The target is an Fe-S hydro-lyase tartrate dehydratase beta-type catalytic domain-containing protein from Spirochaetota.

Target sequence: MEKKLMLPVQNNESLEEFVIGQRILINGKMYIARDQAHKRIVNMLKNKEKIPFSLSGNMIYYCGPTPPRKDGTFGSAGPTTSARMDAYTIPLMKEGLKGFIGKGDRSGEIRLACKKYKSLYLITFGGAGAYLAKRIASQKLIAFPELGPEAIYEIEVIDFPAIVAFDTRGKSIFSTSAGFSNSPFLIELQ

Starting minibinder sequence: RRYYRGGKLTPEEKIKEIEELARDLEEYVKEFIEEYKKSGSPARARVFLLILGLFPAAFADILQ

Modelled complex:
């Protein structure tokens, strides 16, 4: 059964209820950013410059969407490879970022940081990302328009599907010790 | 303007969305096969099955 995750995460909220393998539906605001946007944000933090959006309680979707259509929708908005953002991730978590949505495994350093900072790493399905684009109710370009496909967008999502890949206990669905012994639709990770 | 699937879909719109989701599924399966040929990893197989589990609910959502 899917659980709902409401964004932004409030100061008095815990993410401990979300465990690895859990199917979730994400609702609220989150931010699209990938490689070059992350590099700029971390550099701005190092230089003590004001960054273009608040990190505290928010989450980032690792995505390079197709250019918005005339009606403002994305045709495609699938996840990109999360591991490419590993070098930039812990500085953002220190500033209160509570999660990341992408695809693929990533370093154990990030998994341990999810425990330390009580943050989640989530994954979703890719392909063209046409269905995922339809879960985006609105978008606004908010930073780095000169980066084109790698600009930062603020998005509103409704029931955006994901799986918990790293939880706040520092556990990972990419562990080598477990397999599915039952139905592929019955998830028993923990 | 409709950025999301909260509105009522016509039968033709449902068919279009089913076709798009089926392409997403096909591409995801192809991606898995290519990666699995390289590694044979039980962990990659487990993640594939977890992600595949998102599709039934997505198809049901379209068909409502």
């Amino acid at each position: 059964m899917e659980k709902k995750l409401m964004l932004p995460v409030q100061n008095n909220e815990s993410l401990e209820e979300f465990v690895i393998g859990q199917r979730i539906l994400i609702n609220g605001k989150m931010y699209i950013a990938r490689d070059q946007a992350h590099k700029r944000i971390v550099n701005m933090l190092k230089n003590k410059e004001k960054i273009p959006f608040s990190l505290s309680g928010n989450m980032i979707y690792y995505c390079g969407p197709t250019p918005p259509r005339k009606d403002g929708t994305f045709g495609s908005a699938g996840p990109t490879t999360s591991a490419r953002m590993d070098a930039y991730t812990i500085p953002l978590m220190k500033e209160g970022l509570k999660g990341f949505i992408g695809k693929g495994d990533r370093s154990g350093e990030i998994r341990l940081a999810c425990k330390k900072y009580k943050s989640l790493y989530l994954i979703t399905f890719g392909g063209a990302g046409a269905y995922l684009a339809k879960r985006i109710a609105s978008q606004k370009l908010i930073a780095f328009p000169e980066l084109g496909p790698e600009a930062i967008y603020e998005i509103e999502v409704i029931d955006f599907p994901a799986i918990v890949a790293f939880d706040t206990r520092g556990k990972s669905i990419f562990s080598t010790s477990a397999g599915f012994s039952n139905s592929p639709f019955l998830i028993e990770l923990q | 303007r409709r950025y999301y699937r909260g509105g009522k879909l016509t039968p033709e719109e449902k068919i279009k969305e089913i076709e798009e989701l089926a392409r997403d599924l096909e591409e995801y399966v192809k991606e898995f096969i290519e990666e699995y040929k390289k590694s044979g990893s039980p962990a990659r197989a487990r993640v594939f099955l977890l992600i595949l589990g998102l599709f039934p609910a997505a198809f049901a959502d379209i068909l409502q």

All structures and binding effects described here are computed predictions rather than measurements.

Trial 1 makes R46K, L50W and L54A in the binder's second helix. Arg46 hydrogen-bonds to the target backbone at Ser175 and Ala178, Leu50 rests on target Ile173 and Phe180, and Leu54 lies against target Arg23, Phe125 and Pro161 through Ile163. Predicted binding is greatly reduced, and the starting design stays. No reliable bound arrangement emerges, so the cause is uncertain, though lysine offers fewer hydrogen bonds, tryptophan needs more room and alanine covers less surface.

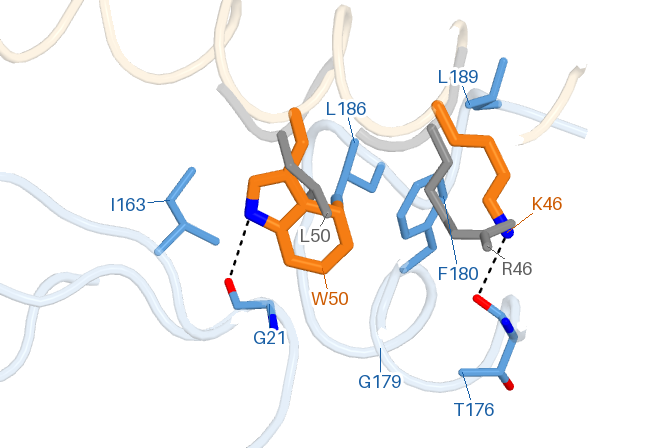
L50W and R46K near target Ile163, Phe180 and Leu186, with old side chains gray, new ones orange and target residues blue. Each close-up shows one of several predicted models, with close polar atoms joined by dashes; the text follows the consensus of the predictions, so the two can differ.

Trial 2 combines R1S, Y28E and F55Y. The binder's Arg1, at the tip of its opening loop, grazes target Asp71; Tyr28, in the first helix, grazes target Gly126; and Phe55, in the second, contacts target Phe125. The variant is expected to be a stronger binder and becomes the best design so far. Ser1 has no lasting contact, Glu28 lightly touches target Phe125 through Gly127, and Tyr55 keeps the aromatic contact. The binder's Leu50 gains target Ile163 while its Leu21 loses contacts, so a subtle repacking may be responsible, with no single mutation identifiable as the cause.

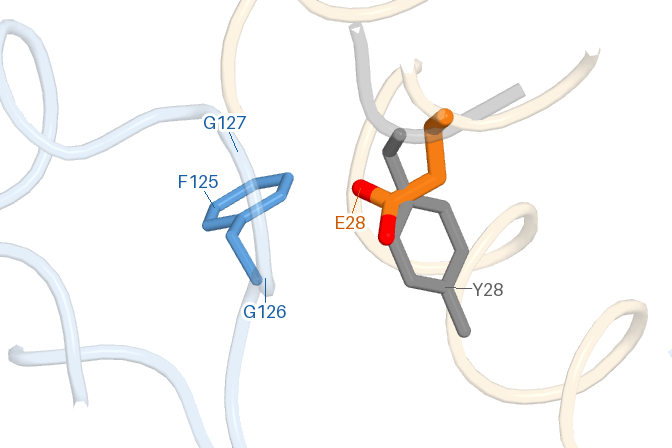
Y28E beside target Phe125, Gly126 and Gly127.

Trial 3 brings E28F, E34K and V47T. Glu28 skims the target loop around Gly126, Glu34 has no regular partner, and Val47 sits against target Ile173 and Phe174. Together they are predicted to destabilize the complex severely and are dropped. Phe28 and Lys34 add little contact, Thr47 keeps only Phe174, and the binder's Arg46 loses backbone hydrogen bonds. Threonine resembles valine in shape, but its hydroxyl may suit this hydrophobic patch poorly.

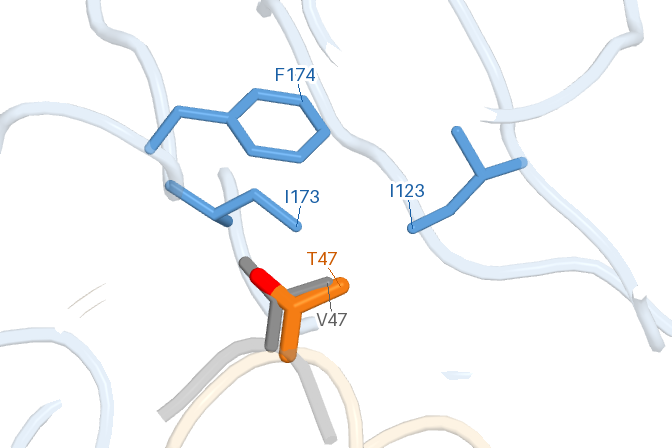
V47T with target Ile123, Ile173 and Phe174.

The mutations in trial 4 are D24E, R46E and L54Q. Asp24 lies on target Gly127 and Ala128, Arg46 bonds to the target backbone, and Leu54 touches target Arg23, Thr124, Phe125 and Ile163. A much weaker binder is expected, and the set is discarded. Glu24 finds backbone hydrogen bonds, but Glu46 loses arginine's, and Gln54 retains only target Phe125 and Ile163. A carboxylate cannot donate hydrogen bonds to carbonyls, and glutamine brings polarity to a largely nonpolar site; both probably cost something.

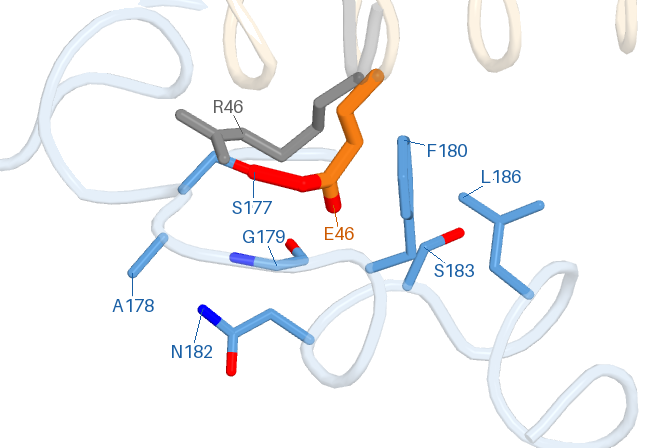
R46E near target Ser177, Ala178, Gly179 and Phe180.

Trial 5 pairs L49I, at a residue touching target Phe180, with L54Y, at the leucine between target Phe125 and Ile163. Predicted binding falls sharply, so neither is kept. Ile49 contacts target Phe185 instead, and Tyr54 hydrogen-bonds to the target backbone at Ile24 and Ala162. The binder also shifts, suggesting that the ring fits only at the expense of other contacts.

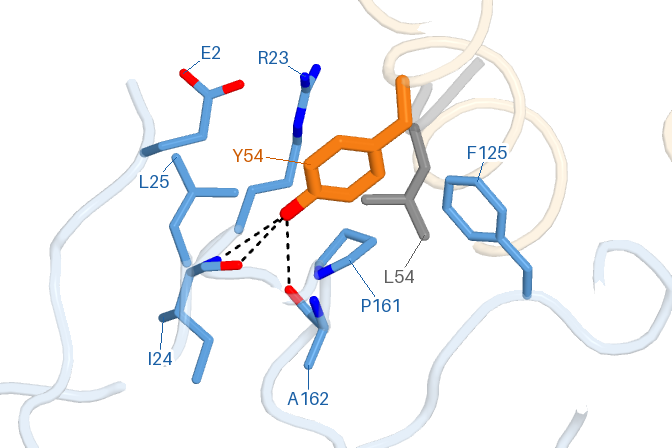
L54Y among target Arg23, Ile24, Phe125 and Ala162.

Trial 6 makes I18V in the first helix and P56A in the second, where neither original residue consistently touches the target. The pair is predicted to stabilize the complex, giving a new best design so far. The replacements make no steady contact either, but the binder's Ile51 trades target Ile123 for Phe125, which its Ala58 also reaches. Proline disrupts helical hydrogen bonding, so alanine may let the helix sit better, although a contribution from I18V cannot be excluded.

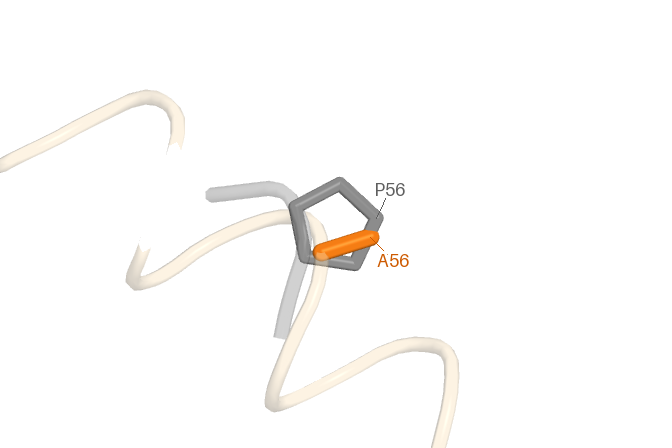
P56A, with no target residue near enough to be shown.

In trial 7, S1M and Y4R alter the opening loop, where Ser1 brushes target Ser138 and Tyr4 contacts target Thr73. Predicted binding is essentially unchanged, and the trial 6 design stays. Met1 settles against target Ser138 while Arg4 loses touch. Either the changes offset each other or these loop contacts matter little.

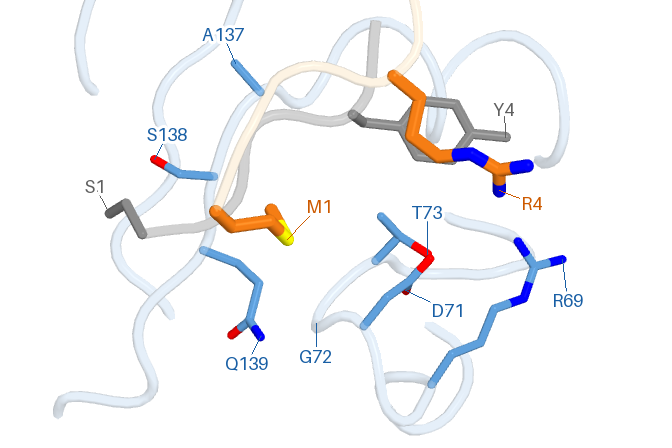
Y4R and S1M near target Thr73, Ala137 and Ser138.

Trial 8 tests D24V and R44G. Asp24 rests on target Gly127 and Ala128, while Arg44 has no steady partner. The variant is expected to bind about as well and is not adopted. Val24 touches the same residues and Gly44 remains uninvolved, suggesting that this contact does not require a negative charge.

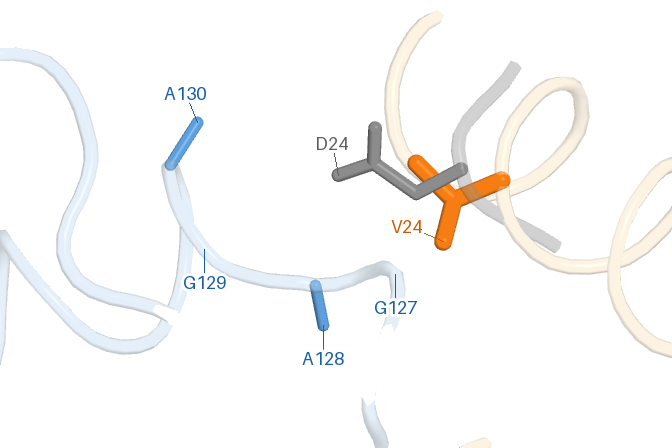
D24V beside target Gly127 and Ala128.

Trial 9 introduces E28N, L50M and I51V. Glu28 skims the loop around target Gly126, Leu50 nestles among target Gly21, Ile163, Ile173 and Leu186, and Ile51 meets target Phe125. Predicted binding is reduced, and the mutations are set aside. Asn28 only grazes the target, Met50 loses Ile163 and Leu186, and Val51 makes glancing contact. Both helix-two replacements remain hydrophobic, so looser packing is a likely explanation.

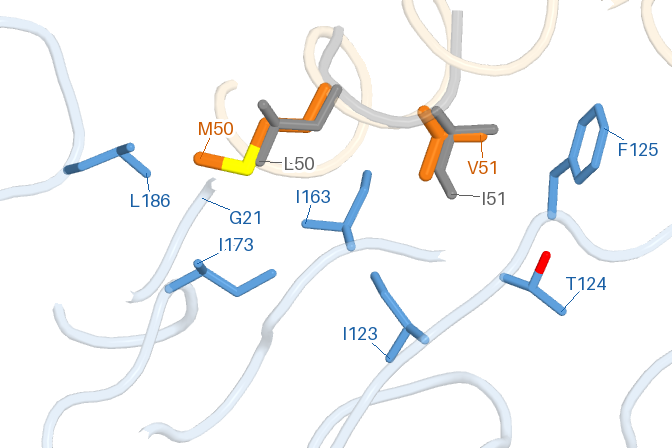
L50M and I51V with target Phe125, Ile163, Ile173 and Leu186.

Trial 10 combines L54R and A58T. Both original residues touch target Phe125, with Leu54 also beside target Arg23 and Ala58 against target Tyr131. A large destabilization of the complex is predicted, and the pair is dropped. Arg54 forms a salt bridge with target Glu2 but approaches the positively charged Arg23, and Thr58 loses Phe125. The binder shifts, and its Asp61 loses a hydrogen bond to target Tyr131. Repulsion and crowding plausibly outweigh the new salt bridge.

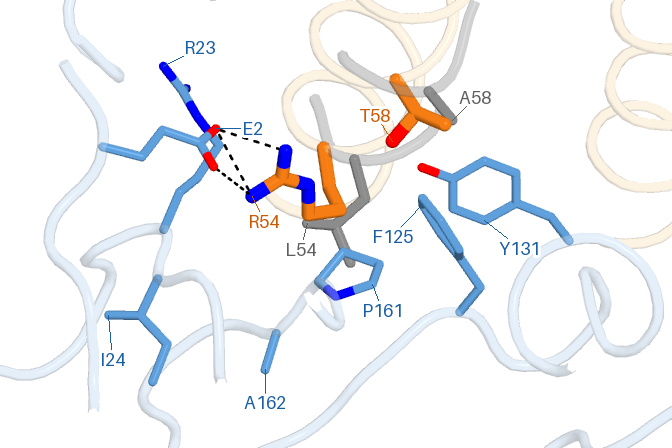
L54R and A58T near target Glu2, Arg23, Phe125 and Tyr131.

Trial 11 makes S1Y, E28K and D61K. Ser1 and Glu28 touch the target lightly, whereas Asp61, late in the second helix, hydrogen-bonds to target Tyr131 and forms a salt bridge with target Arg135. The result is expected to be a weaker binder and is not retained. Tyr1 and Lys28 make little or no contact, and Lys61 pairs with target Asp159 instead. That salt bridge may not repay the loss of aspartate's partners.

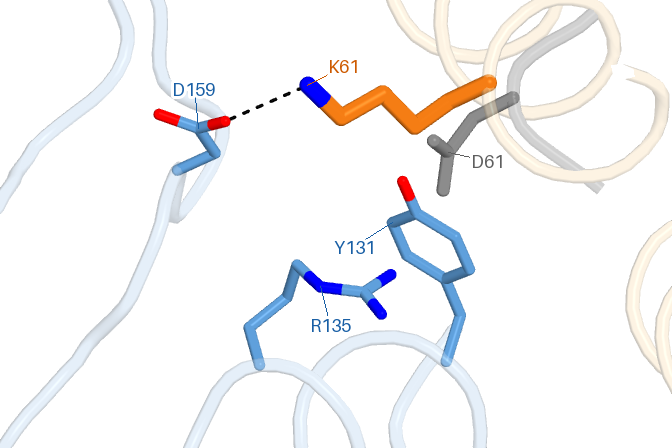
D61K with target Tyr131, Arg135 and Asp159.

Trial 12 pairs R2H with A58M. Arg2 brushes target Ala137 and Ser138, and Ala58 sits against target Phe125 and Tyr131. These are predicted to destabilize the complex, so the best design so far stands. His2 hydrogen-bonds to target Asp71 and Met58 reaches target Pro161, but the binder moves and its Leu50, Ile51 and Leu54 each give up contact. The longer side chain may push the helix out of place.

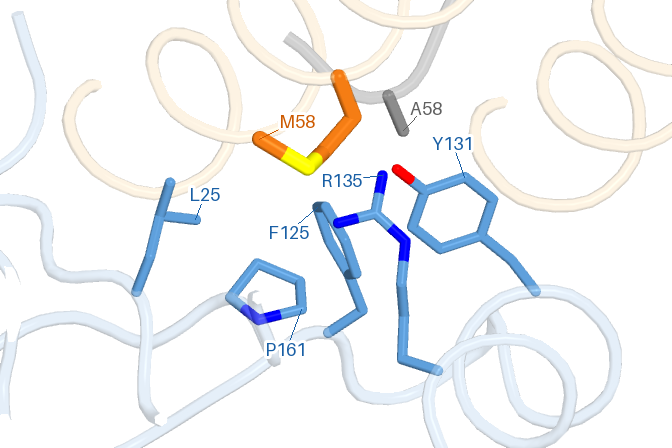
A58M among target Phe125, Tyr131 and Pro161.

Trial 13 tests Y3F, L54I and Y55H. Tyr3 grazes target Ala137, Leu54 occupies its site by target Ile163, and Tyr55 covers target Phe125 and Ala128. Predicted binding is greatly reduced, and none is carried forward. Phe3 gains loop contacts, Ile54 keeps leucine's partners, and His55 loses Ala128. These contacts do not readily explain so large a loss.

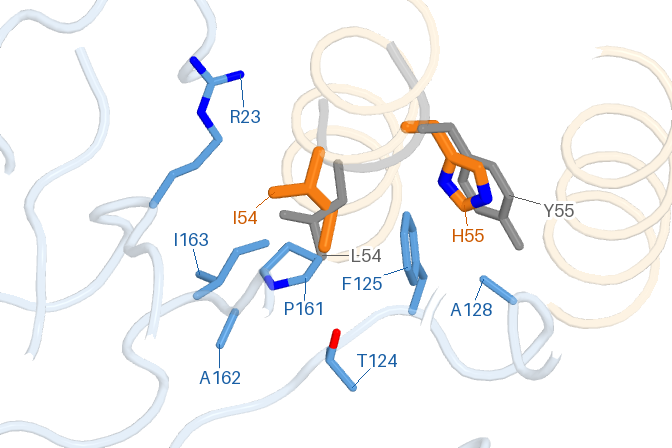
L54I and Y55H with target Arg23, Phe125, Ala128 and Ile163.

In trial 14 the mutations are R46W and A57K. Arg46 hydrogen-bonds to the target backbone at Ile173 and Ser175, and Ala57 just reaches target Glu2. A weaker binder is expected, and both are dropped. Trp46 lies on target Gly179 and Phe180 without those bonds, while Lys57 still only brushes Glu2. Aromatic packing seems an inadequate substitute for arginine's hydrogen bonds.

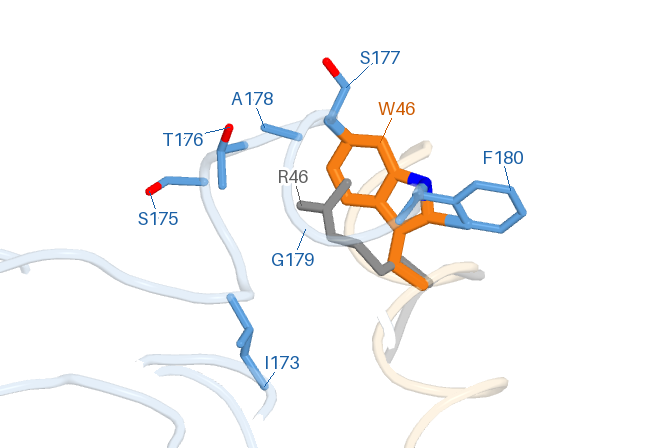
R46W near target Ile173, Ser175, Gly179 and Phe180.

Trial 15 combines L50F, at the leucine beside target Ile163 and Ile173, with Y55D, at the tyrosine over target Phe125 and Ala128. The pair is predicted to destabilize the complex greatly and is discarded. As in trial 1, which also places a ring at position 50, no dependable bound structure appears. Crowding there, or a charge against target Phe125, could be responsible.

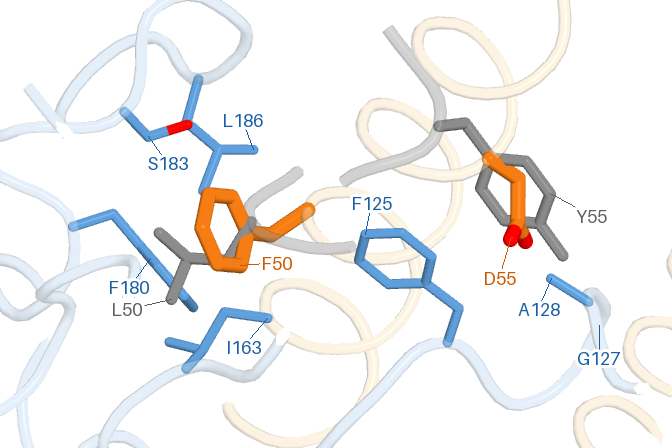
L50F and Y55D near target Phe125, Ala128, Ile163 and Leu186.

Trial 16 joins R2H with A58F, again replacing an arginine that skims target Ala137 and Ser138 and the alanine against target Phe125 and Tyr131. Predicted binding is much reduced, and neither is kept. His2 has no steady partner. Phe58 reaches target Leu25, Arg135 and Pro161, but the binder shifts and its Asp61 and Ile62 lose their hold on target Tyr131. Since this variant differs from trial 12 only at position 58, the rigid ring appears harder to accommodate than methionine.

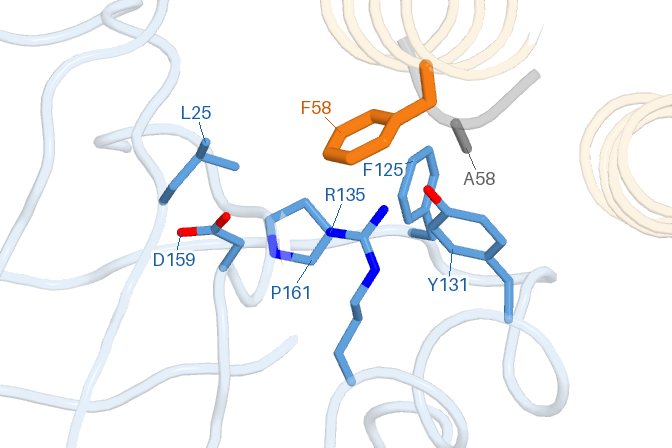
A58F among target Leu25, Phe125, Tyr131, Arg135 and Pro161.

Trial 17 makes Y3I and L54Y. Tyr3 lightly touches target Ala137, and Leu54 contacts target Arg23, Thr124, Phe125 and Ile163. The variant is expected to be a far weaker binder and is set aside. Ile3 remains peripheral, and Tyr54 again bonds to the target backbone, while the binder's Ile51 loses target Phe125 and its Ile62 loses target Tyr131. The similar outcome with a different partner mutation in trial 5 points toward tyrosine fitting poorly here.

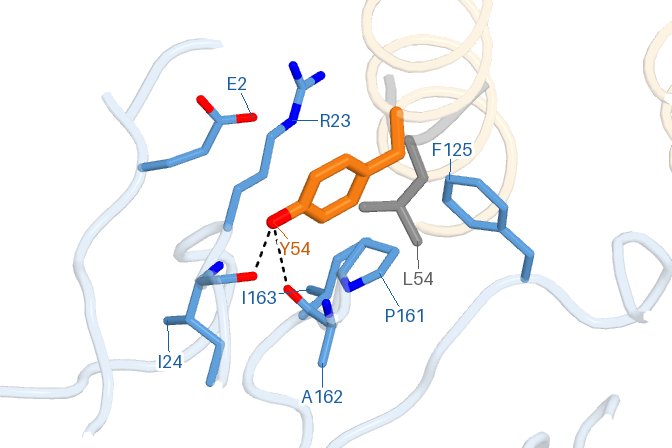
L54Y with target Arg23, Ile24, Phe125, Ala162 and Ile163.

The best design overall comes from trial 6 and carries R1S, I18V, Y28E, F55Y and P56A. Its predicted binding is greatly improved over the start, and its interface is modelled with confidence.

Final sequence: SRYYRGGKLTPEEKIKEVEELARDLEEEVKEFIEEYKKSGSPARARVFLLILGLYAAAFADILQ

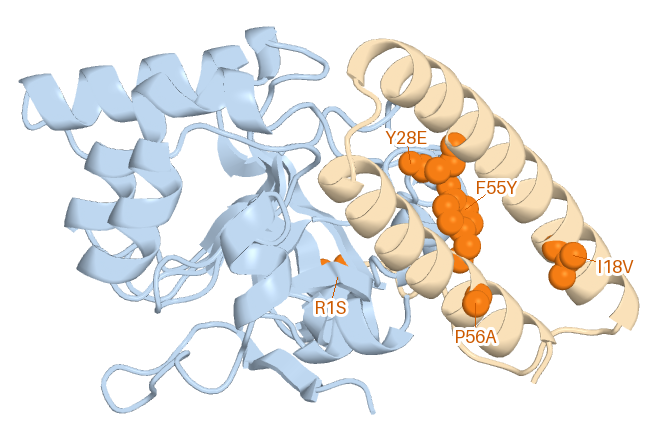
The final complex, with the target pale blue, the binder pale orange and side chains that differ from the start as orange spheres.

The predictions favor a binder whose second helix lays closely fitting hydrophobic side chains across target Phe125, Ile163, Ile173 and Phe174. That means Val47, Leu50, Ile51 and especially Leu54, with an aromatic residue at 55, a small alanine at 58 and preferably no proline at 56. Polar contacts flank this patch: Arg46 donates hydrogen bonds to the target backbone, and Asp61 engages target Tyr131 and Arg135. The first helix adds Glu20, paired with target Lys134, while positions 1, 4, 24 and 44 appear more forgiving.

Because the mutations come in groups, these preferences are inferences. They argue against rings at 50 and 54, extra bulk at 58, polar or charged replacements within the hydrophobic patch, and charge reversal at 46 or 61. A new contact is seldom favored when it disturbs the packing around it.